Side-chain replacements in a nanobody modelled against a Klebsiella pneumoniae DUF4365 protein

An extended strand poses two chemical problems for a binder: its backbone amides need hydrogen-bond partners, and its alternating side chains present a different surface on each face. The site considered here, on a DUF4365 domain-containing protein from Klebsiella pneumoniae, is built largely from such strands. All structures and outcomes below are computed, and none rests on a measured affinity.

Target sequence: GQVEFSFYLQLKGTTNPSFNSDGTLSFAFRCSTLNFYHSQEPLVMVAVVNLKDKMDEVYNCPIYYLWLDDEWFKIYEEKLKTQESITLRITIGQL

Starting nanobody sequence: QVQLQESGGGLVQAGGSLRLSCAASGSTSIFFLMGWYRQAPGKQRELVAHSISGIGTNYADSVKGRFTISRDNAKNTVYLQMNSLKPEDTAVYYCNALLQKSGNLFSLYWGQGTQVTVSS

In silico complex, binder last:
């Protein structure tokens, strides 16, 4: 059978990605947006498209994403209430 | 309601080729992302390739130069051309798709999978 579920996606692009030594990408997301999305759906995805090579080859742009579930929002509740943005380390994820 | 149907899997000799197709039904909208994943026995499902509408494509390193993803938005269909197949490409191949429903609300759909077996 087909599997369907809905989620909110915060999608960003960057031409100047900030890679960590372990290959993950660090990127900041607005807390008010994440809180709003989570108020609507239990799952939220954040995603960043690396557009650095888009200037040379438009169609080869890797996407990095991270699923944020109820547990994640519970753990980070205080930061999400008190900070304007939260910086996340994102790997190439599985959908 | 959206459904994804894969086809084109089968048994092929190493060095051979296969073309997988995945047709989406139940939506008139263009999917934001359509892609292919694979899962070999005892391993986690891994990305093979995806096509993002208006942005581009991405491939796993293990298939670059051998596999080509393409899509026909008019038919809501994504294809995977697999050339120079190796025994390590043996897996169940799954199609998936992300549909933008409204604003930033998306739905994720998966197909049933199609077996690809590459014999040495």

Numbering is sequential along each chain and follows no antibody scheme. In the starting model, binder CDR3 residues Asn104, Phe106 and Leu108 pair through their backbones with target Leu9, Phe7 and Phe5, respectively. CDR2 lies against target Val49 and the stretch from Tyr59 to Ile63, while CDR1 touches target Leu11 and Leu95. Replacements are always in the binder, and each trial is compared with its parent, the best design up to that point.

Trial 1. The mutant is Leu33→Pro/Asn104→Lys/Tyr109→Pro; predicted target binding is greatly diminished. In the parent, Leu33 of CDR1 rests on target Leu95, Asn104 hydrogen-bonds to target Leu9 and Tyr37, and Tyr109 hydrogen-bonds to target Glu4. The variant has no reliable docked structure. Proline lacks an amide hydrogen and restricts the backbone, so it may disturb the strands here, but no single replacement can be blamed.

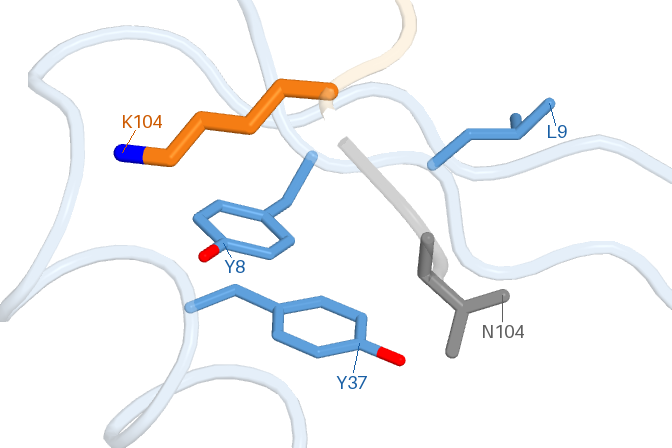
Asn104→Lys, with the variant overlaid on the parent's pose, is shown beside target Tyr8, Leu9 and Tyr37, with the old side chain gray, the new one orange and target residues blue. Each close-up shows one of several predicted models, with close polar atoms joined by dashes; the text counts only contacts that most of the models share.

Trial 2. Our model suggests that His50→Met/Tyr109→Asn hinders recognition of the target. Met50 in CDR2 keeps the histidine's contact with target Ile63. Asn109 still touches target Glu4 but lacks the tyrosine's hydrogen bond. Binder Lys101 takes over from Ser107 in bonding to target Ser6, and contacts with target Gly1 and Pro62 lapse. The cost may be spread over these small changes.

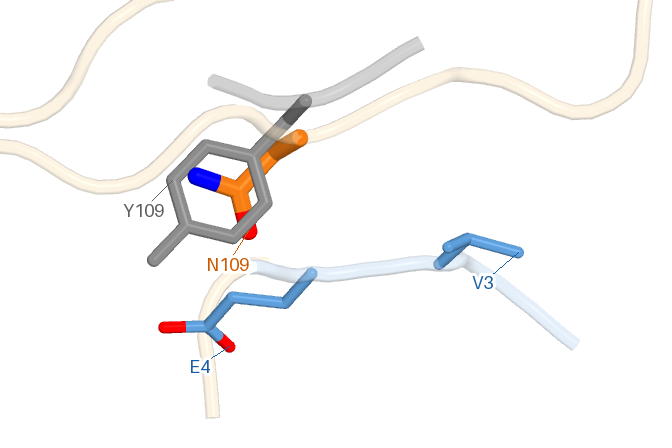
Tyr109→Asn is shown with target Val3 and Glu4.

Trial 3. If the binder is edited by Leu108→Tyr/Tyr109→His, it is expected to bind about as strongly as before. Tyr108 retains the pairing with target Phe5, extends its packing to Phe7 and hydrogen-bonds to the Leu95 backbone. His109 touches target Glu4 without a hydrogen bond, and binder Thr57 loses its pairing with target Cys61. Gains and losses may cancel, and the starting design remains the parent.

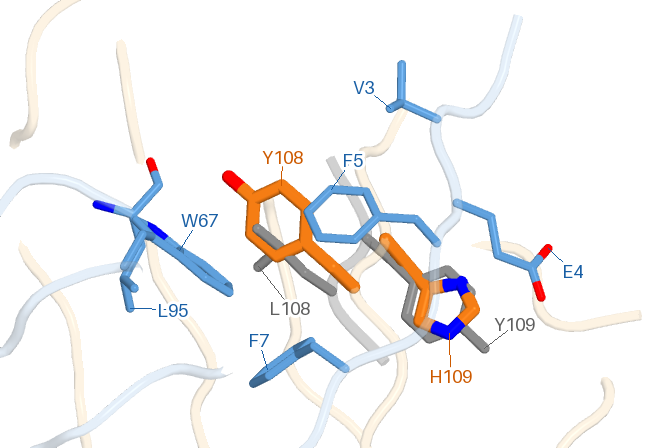
Leu108→Tyr/Tyr109→His is shown with target Val3, Glu4, Phe5, Phe7, Trp67 and Leu95.

Trial 4. If Gly56→Arg/Leu105→Phe is introduced, the predicted verdict for binding is impairment. Gly56 in CDR2 only grazes target Tyr59, whereas Leu105 in CDR3 lies against target Phe7, Tyr8 and Glu41. The variant cannot be placed with confidence. One possibility is that the CDR2 loop needs the small size or conformational freedom of glycine.

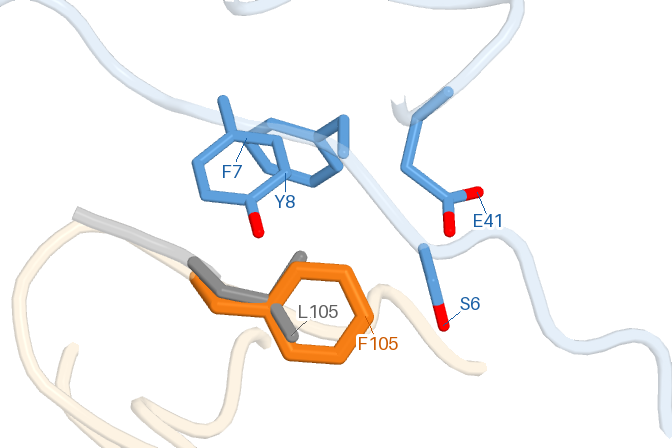
Leu105→Phe is shown with target Ser6, Phe7, Tyr8 and Glu41.

Trial 5. As for Ile55→Leu/Leu105→Ala, the binder is predicted to end up binding far worse. Ile55 in CDR2 normally sits against target Val49 and Cys61. Leucine moves its branch point, while alanine removes most of the side chain covering target Tyr8. Two separate packing sites may thus be weakened together, although no dependable pose emerges to confirm this.

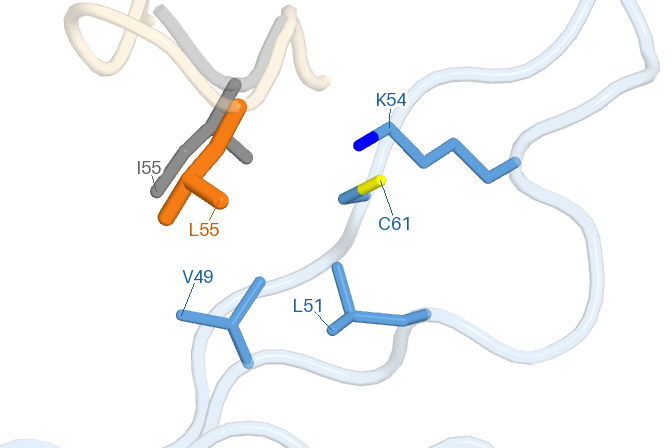
Ile55→Leu is shown with target Val49, Leu51, Lys54 and Cys61.

Trial 6. The computed outcome for Leu105→Trp/Ser107→Phe, relative to the parent, is a loss. Trp105 lies on target Ser6 and Tyr8, giving up Phe7 and Glu41. Phe107 trades a hydrogen bond to target Ser6 for packing on Glu4 and Ser6, and binder Thr57 loses its backbone pairing with target Tyr59. Two large rings side by side may fit this fairly polar face of the strand poorly.

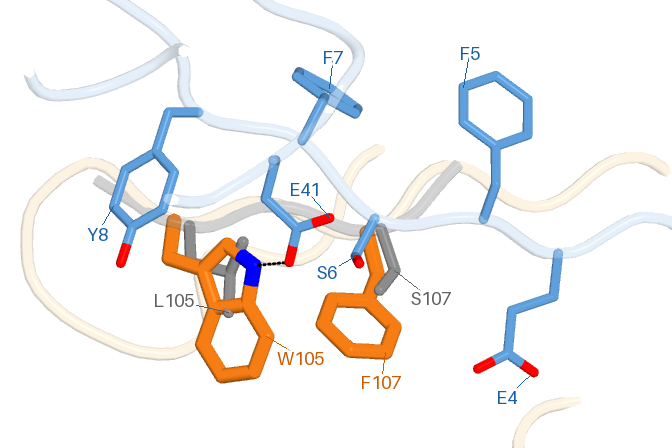
Leu105→Trp/Ser107→Phe is shown with target Glu4 through Tyr8 and Glu41.

Trial 7. The mutant is Phe106→Leu/Tyr109→Asn; predicted target binding is roughly preserved. Leu106 keeps the backbone pairing with target Phe7 and the packing on Phe7 and Leu9, while Asn109 leaves target Glu4. The pose shifts, bringing binder Phe31 onto target Leu9 and Leu11 and moving binder Phe32 from Leu11 to Ile63. These CDR1 contacts may compensate. Neither the ring at 106 nor the hydrogen bond from 109 appears indispensable.

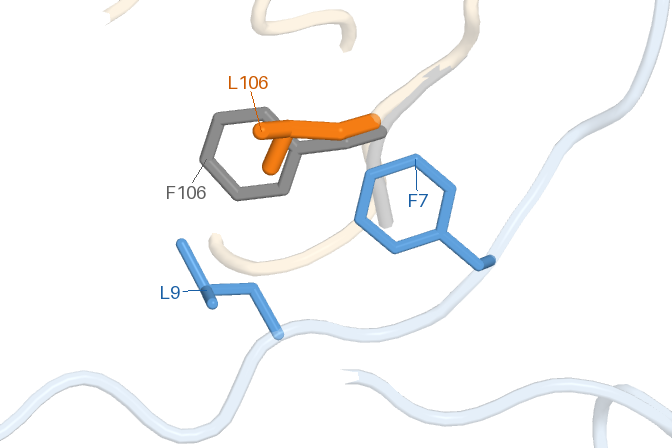
Phe106→Leu is shown with target Phe7 and Leu9.

Trial 8. Our model suggests that Asn104→Asp/Leu108→Met enhances recognition of the target. Asp104 keeps the hydrogen bonds to the target's Leu9 backbone and Tyr37, and adds packing on Tyr8. Met108 retains the Phe5 pairing and the contacts with target Phe5 and Leu95, and also reaches Phe7 and Trp67. Its flexible chain plausibly fills this aromatic cluster better than leucine, though Asp104 may share the credit. This variant becomes the parent.

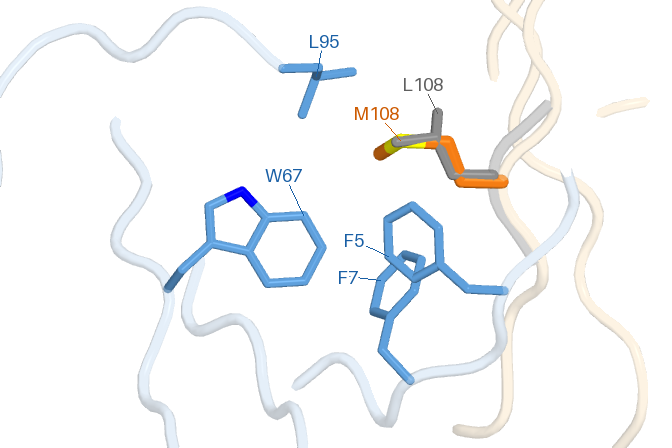
Leu108→Met is shown with target Phe5, Phe7, Trp67 and Leu95.

Trial 9. If the binder is edited by Asn58→Ser/Leu105→Lys, its computed binding stays about as strong. Position 58 in CDR2 only skims the target around Pro62, before and after. Lys105 keeps the packing on target Tyr8 and Glu41 and forms a salt bridge with the latter. The ion pair may do little more than repay the cost of desolvating its charges, and the parent is retained.

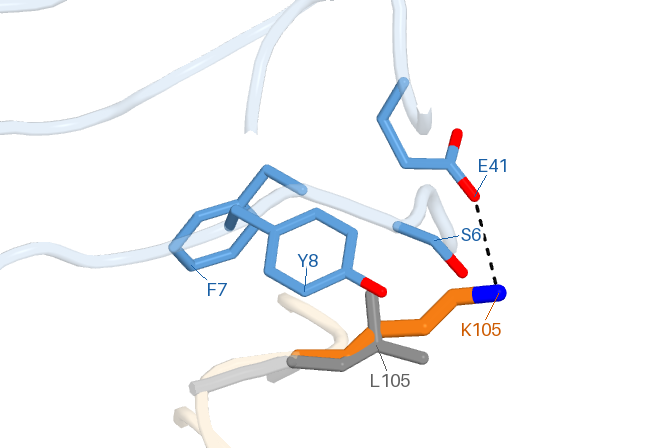
Leu105→Lys is shown with target Ser6, Phe7, Tyr8 and Glu41.

Trial 10. If Phe106→Tyr/Ser107→Met is introduced, the model's verdict for binding is improvement. Tyr106 reproduces the phenylalanine's contacts with target Phe7 and Leu9. Ser107, which in this parent hydrogen-bonds to target Glu4, gives way to a methionine lying along Glu4, Phe5 and Ser6. Framework residue Trp110 also gains packing and backbone pairing with target Val3. The longer paired segment is a plausible source of the gain, and both replacements are carried forward.

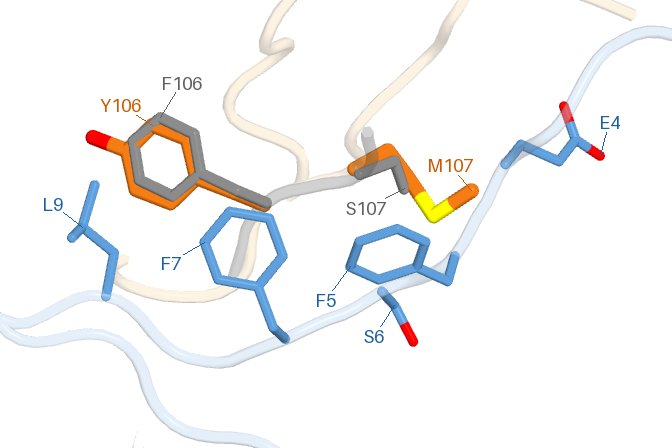
Phe106→Tyr/Ser107→Met is shown with target Glu4, Phe5, Ser6, Phe7 and Leu9.

Trial 11. As for Leu105→Phe/Met108→Tyr, the modelled binder ends up binding about as well as before. Phe105 adds target Ser6 to its contacts with Tyr8 and Glu41. Tyr108 touches the same four residues as methionine and hydrogen-bonds to the target Leu95 backbone. The cluster seems to accept either side chain, and the parent stays. Tolerance of Phe105 here casts suspicion on Arg56 in trial 4, although the backgrounds differ.

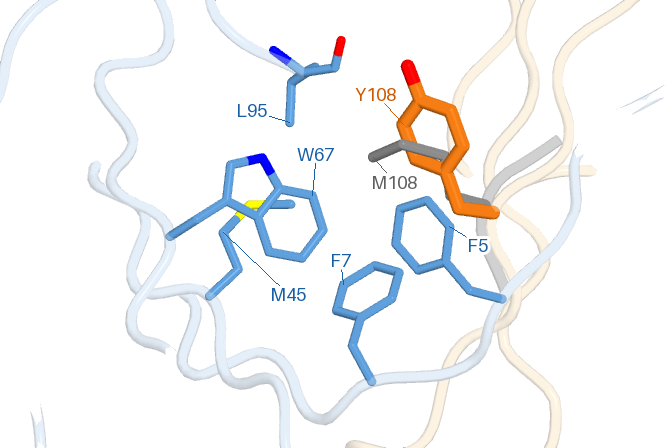
Met108→Tyr is shown with target Phe5, Phe7, Met45, Trp67 and Leu95.

Trial 12. The predicted outcome for Thr57→Asp/Tyr59→His, against the parent, is essentially no change. In CDR2, Thr57 hydrogen-bonds to the backbones of target Tyr59 and Cys61, and Asp57 engages both through its own main chain. Binder position 59 hardly meets target Asn60 with either ring. Reliance on backbone atoms may explain the indifference to these side chains.

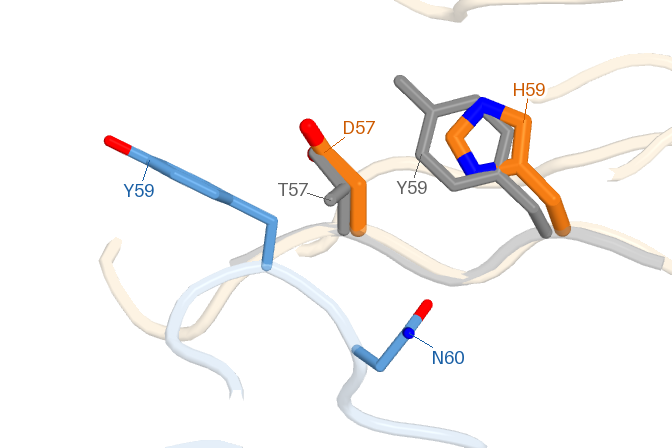
Binder Thr57→Asp/Tyr59→His is shown with target Tyr59 and Asn60.

Trial 13. The mutant is Leu33→Tyr/Gly56→Ser/Leu105→Thr; expected target binding is sharply diminished. The replacements enlarge the residue resting on target Leu95, remove the CDR2 glycine and shorten the side chain over target Tyr8 and Glu41. No convincing complex is obtained. Each position has already been altered in a variant that fared badly, but the causes cannot be separated.

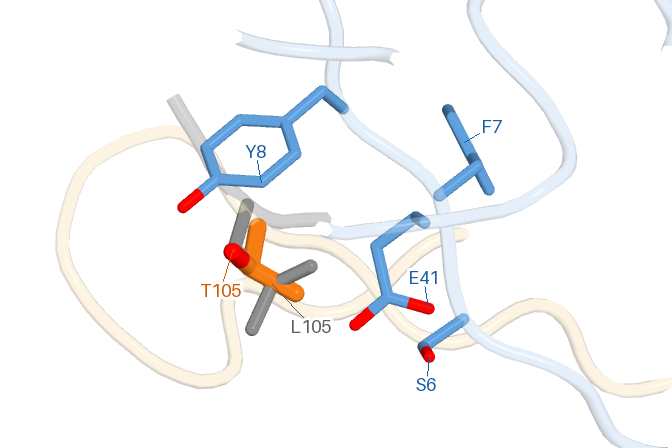
Leu105→Thr is shown with target Ser6, Phe7, Tyr8 and Glu41.

Trial 14. Our model suggests that Ile52→Leu/Tyr106→Leu weakens recognition of the target. Ile52 in CDR2 only brushes target Cys61; Leu52 packs on Ile63, while binder Ile55 loses its Cys61 contact. Leu106 keeps the pairing with target Phe7 and the packing on Phe7 and Leu9. Since Leu106 is tolerated in trial 7, these contacts do not clearly explain the decline.

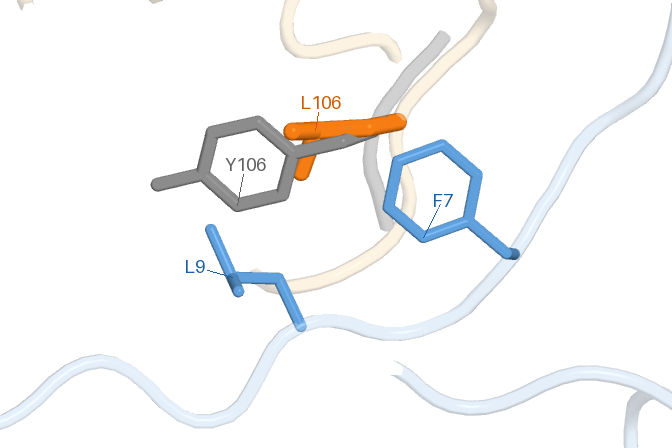
Tyr106→Leu is shown with target Phe7 and Leu9.

Trial 15. If the binder is edited by Ile30→Thr/Phe32→Trp/Leu98→Ile, it is predicted to bind more strongly. Position 30 in CDR1 has no persistent target contact either way, and Ile98 in CDR3 keeps the leucine's contact with target Phe7. Whereas Phe32 packs on target Leu11 alone, Trp32 spans Leu9, Leu11 and Ile63. The broader indole may outweigh the contacts that CDR2 loses with target Cys61 and Pro62, although its effect is not isolated. This variant becomes the parent.

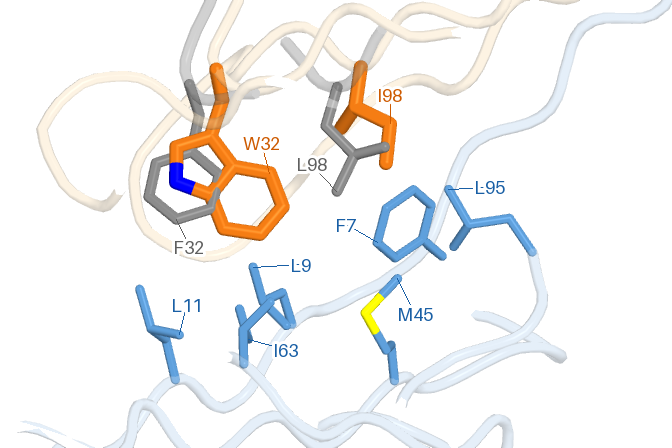
Phe32→Trp/Leu98→Ile is shown with target Phe7, Leu9, Leu11, Met45, Ile63 and Leu95.

Trial 16. If Gly56→Ile/Asp104→Trp is introduced, the computed verdict for binding is severe impairment. Unlike the glycine, Ile56 packs on target Val49 and Cys61, and binder Ile55 loses its hold on Val49. Trp104 keeps the aspartate's contacts and adds target Phe36. The added contacts do not explain so large a loss; distortion of CDR2 is one possible cause, consistent with the other Gly56 variants.

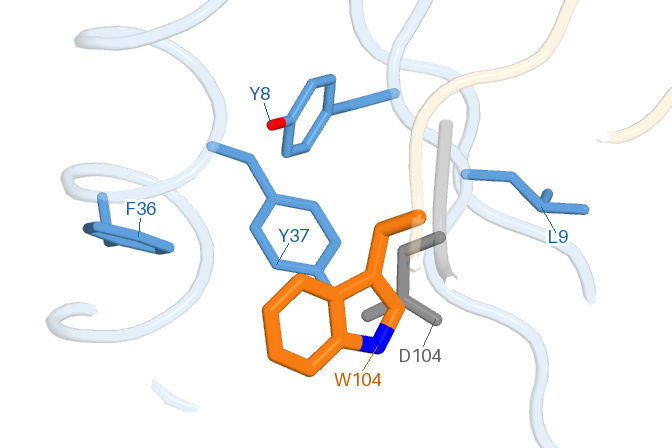
Asp104→Trp is shown with target Tyr8, Leu9, Phe36 and Tyr37.

The best design overall is that of trial 15, which carries Ile30→Thr/Phe32→Trp/Leu98→Ile/Asn104→Asp/Phe106→Tyr/Ser107→Met/Leu108→Met. Its interface is modelled with confidence, and its predicted binding is far better than that of the starting nanobody.

Final nanobody sequence: QVQLQESGGGLVQAGGSLRLSCAASGSTSTFWLMGWYRQAPGKQRELVAHSISGIGTNYADSVKGRFTISRDNAKNTVYLQMNSLKPEDTAVYYCNAILQKSGDLYMMYWGQGTQVTVSS

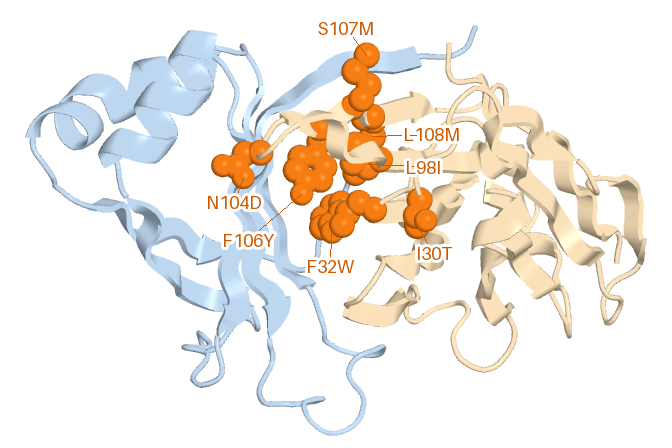
The final complex is shown with the target pale blue, the binder pale orange and side chains that differ from the start as orange spheres.

The predictions favor a binder that pairs along the target strand, with binder positions 104, 106, 108 and 110 opposite target Leu9, Phe7, Phe5 and Val3. On the hydrophobic face they favor methionine or tyrosine at 108 against the target's Phe5, Phe7, Trp67 and Leu95 cluster, an aromatic residue at 106, and tryptophan at 32 across target Leu9, Leu11 and Ile63. Aliphatic side chains at 33, 55 and 98 cover target Leu95, Val49 and Phe7. The favored choices also include aspartate at 104 beside target Tyr37, flexible methionine at 107, and a side chain at 105 long enough to span target Tyr8 and Glu41, such as leucine, lysine or phenylalanine. Extra side-chain hydrogen bonds and salt bridges bring no evident predicted gain.

The predictions argue against proline at 33 or 109, replacement of Gly56, short side chains at 105, lysine or tryptophan at 104, and large rings at both 105 and 107. These cautions, like the preferences, are inferred from replacements made in combination.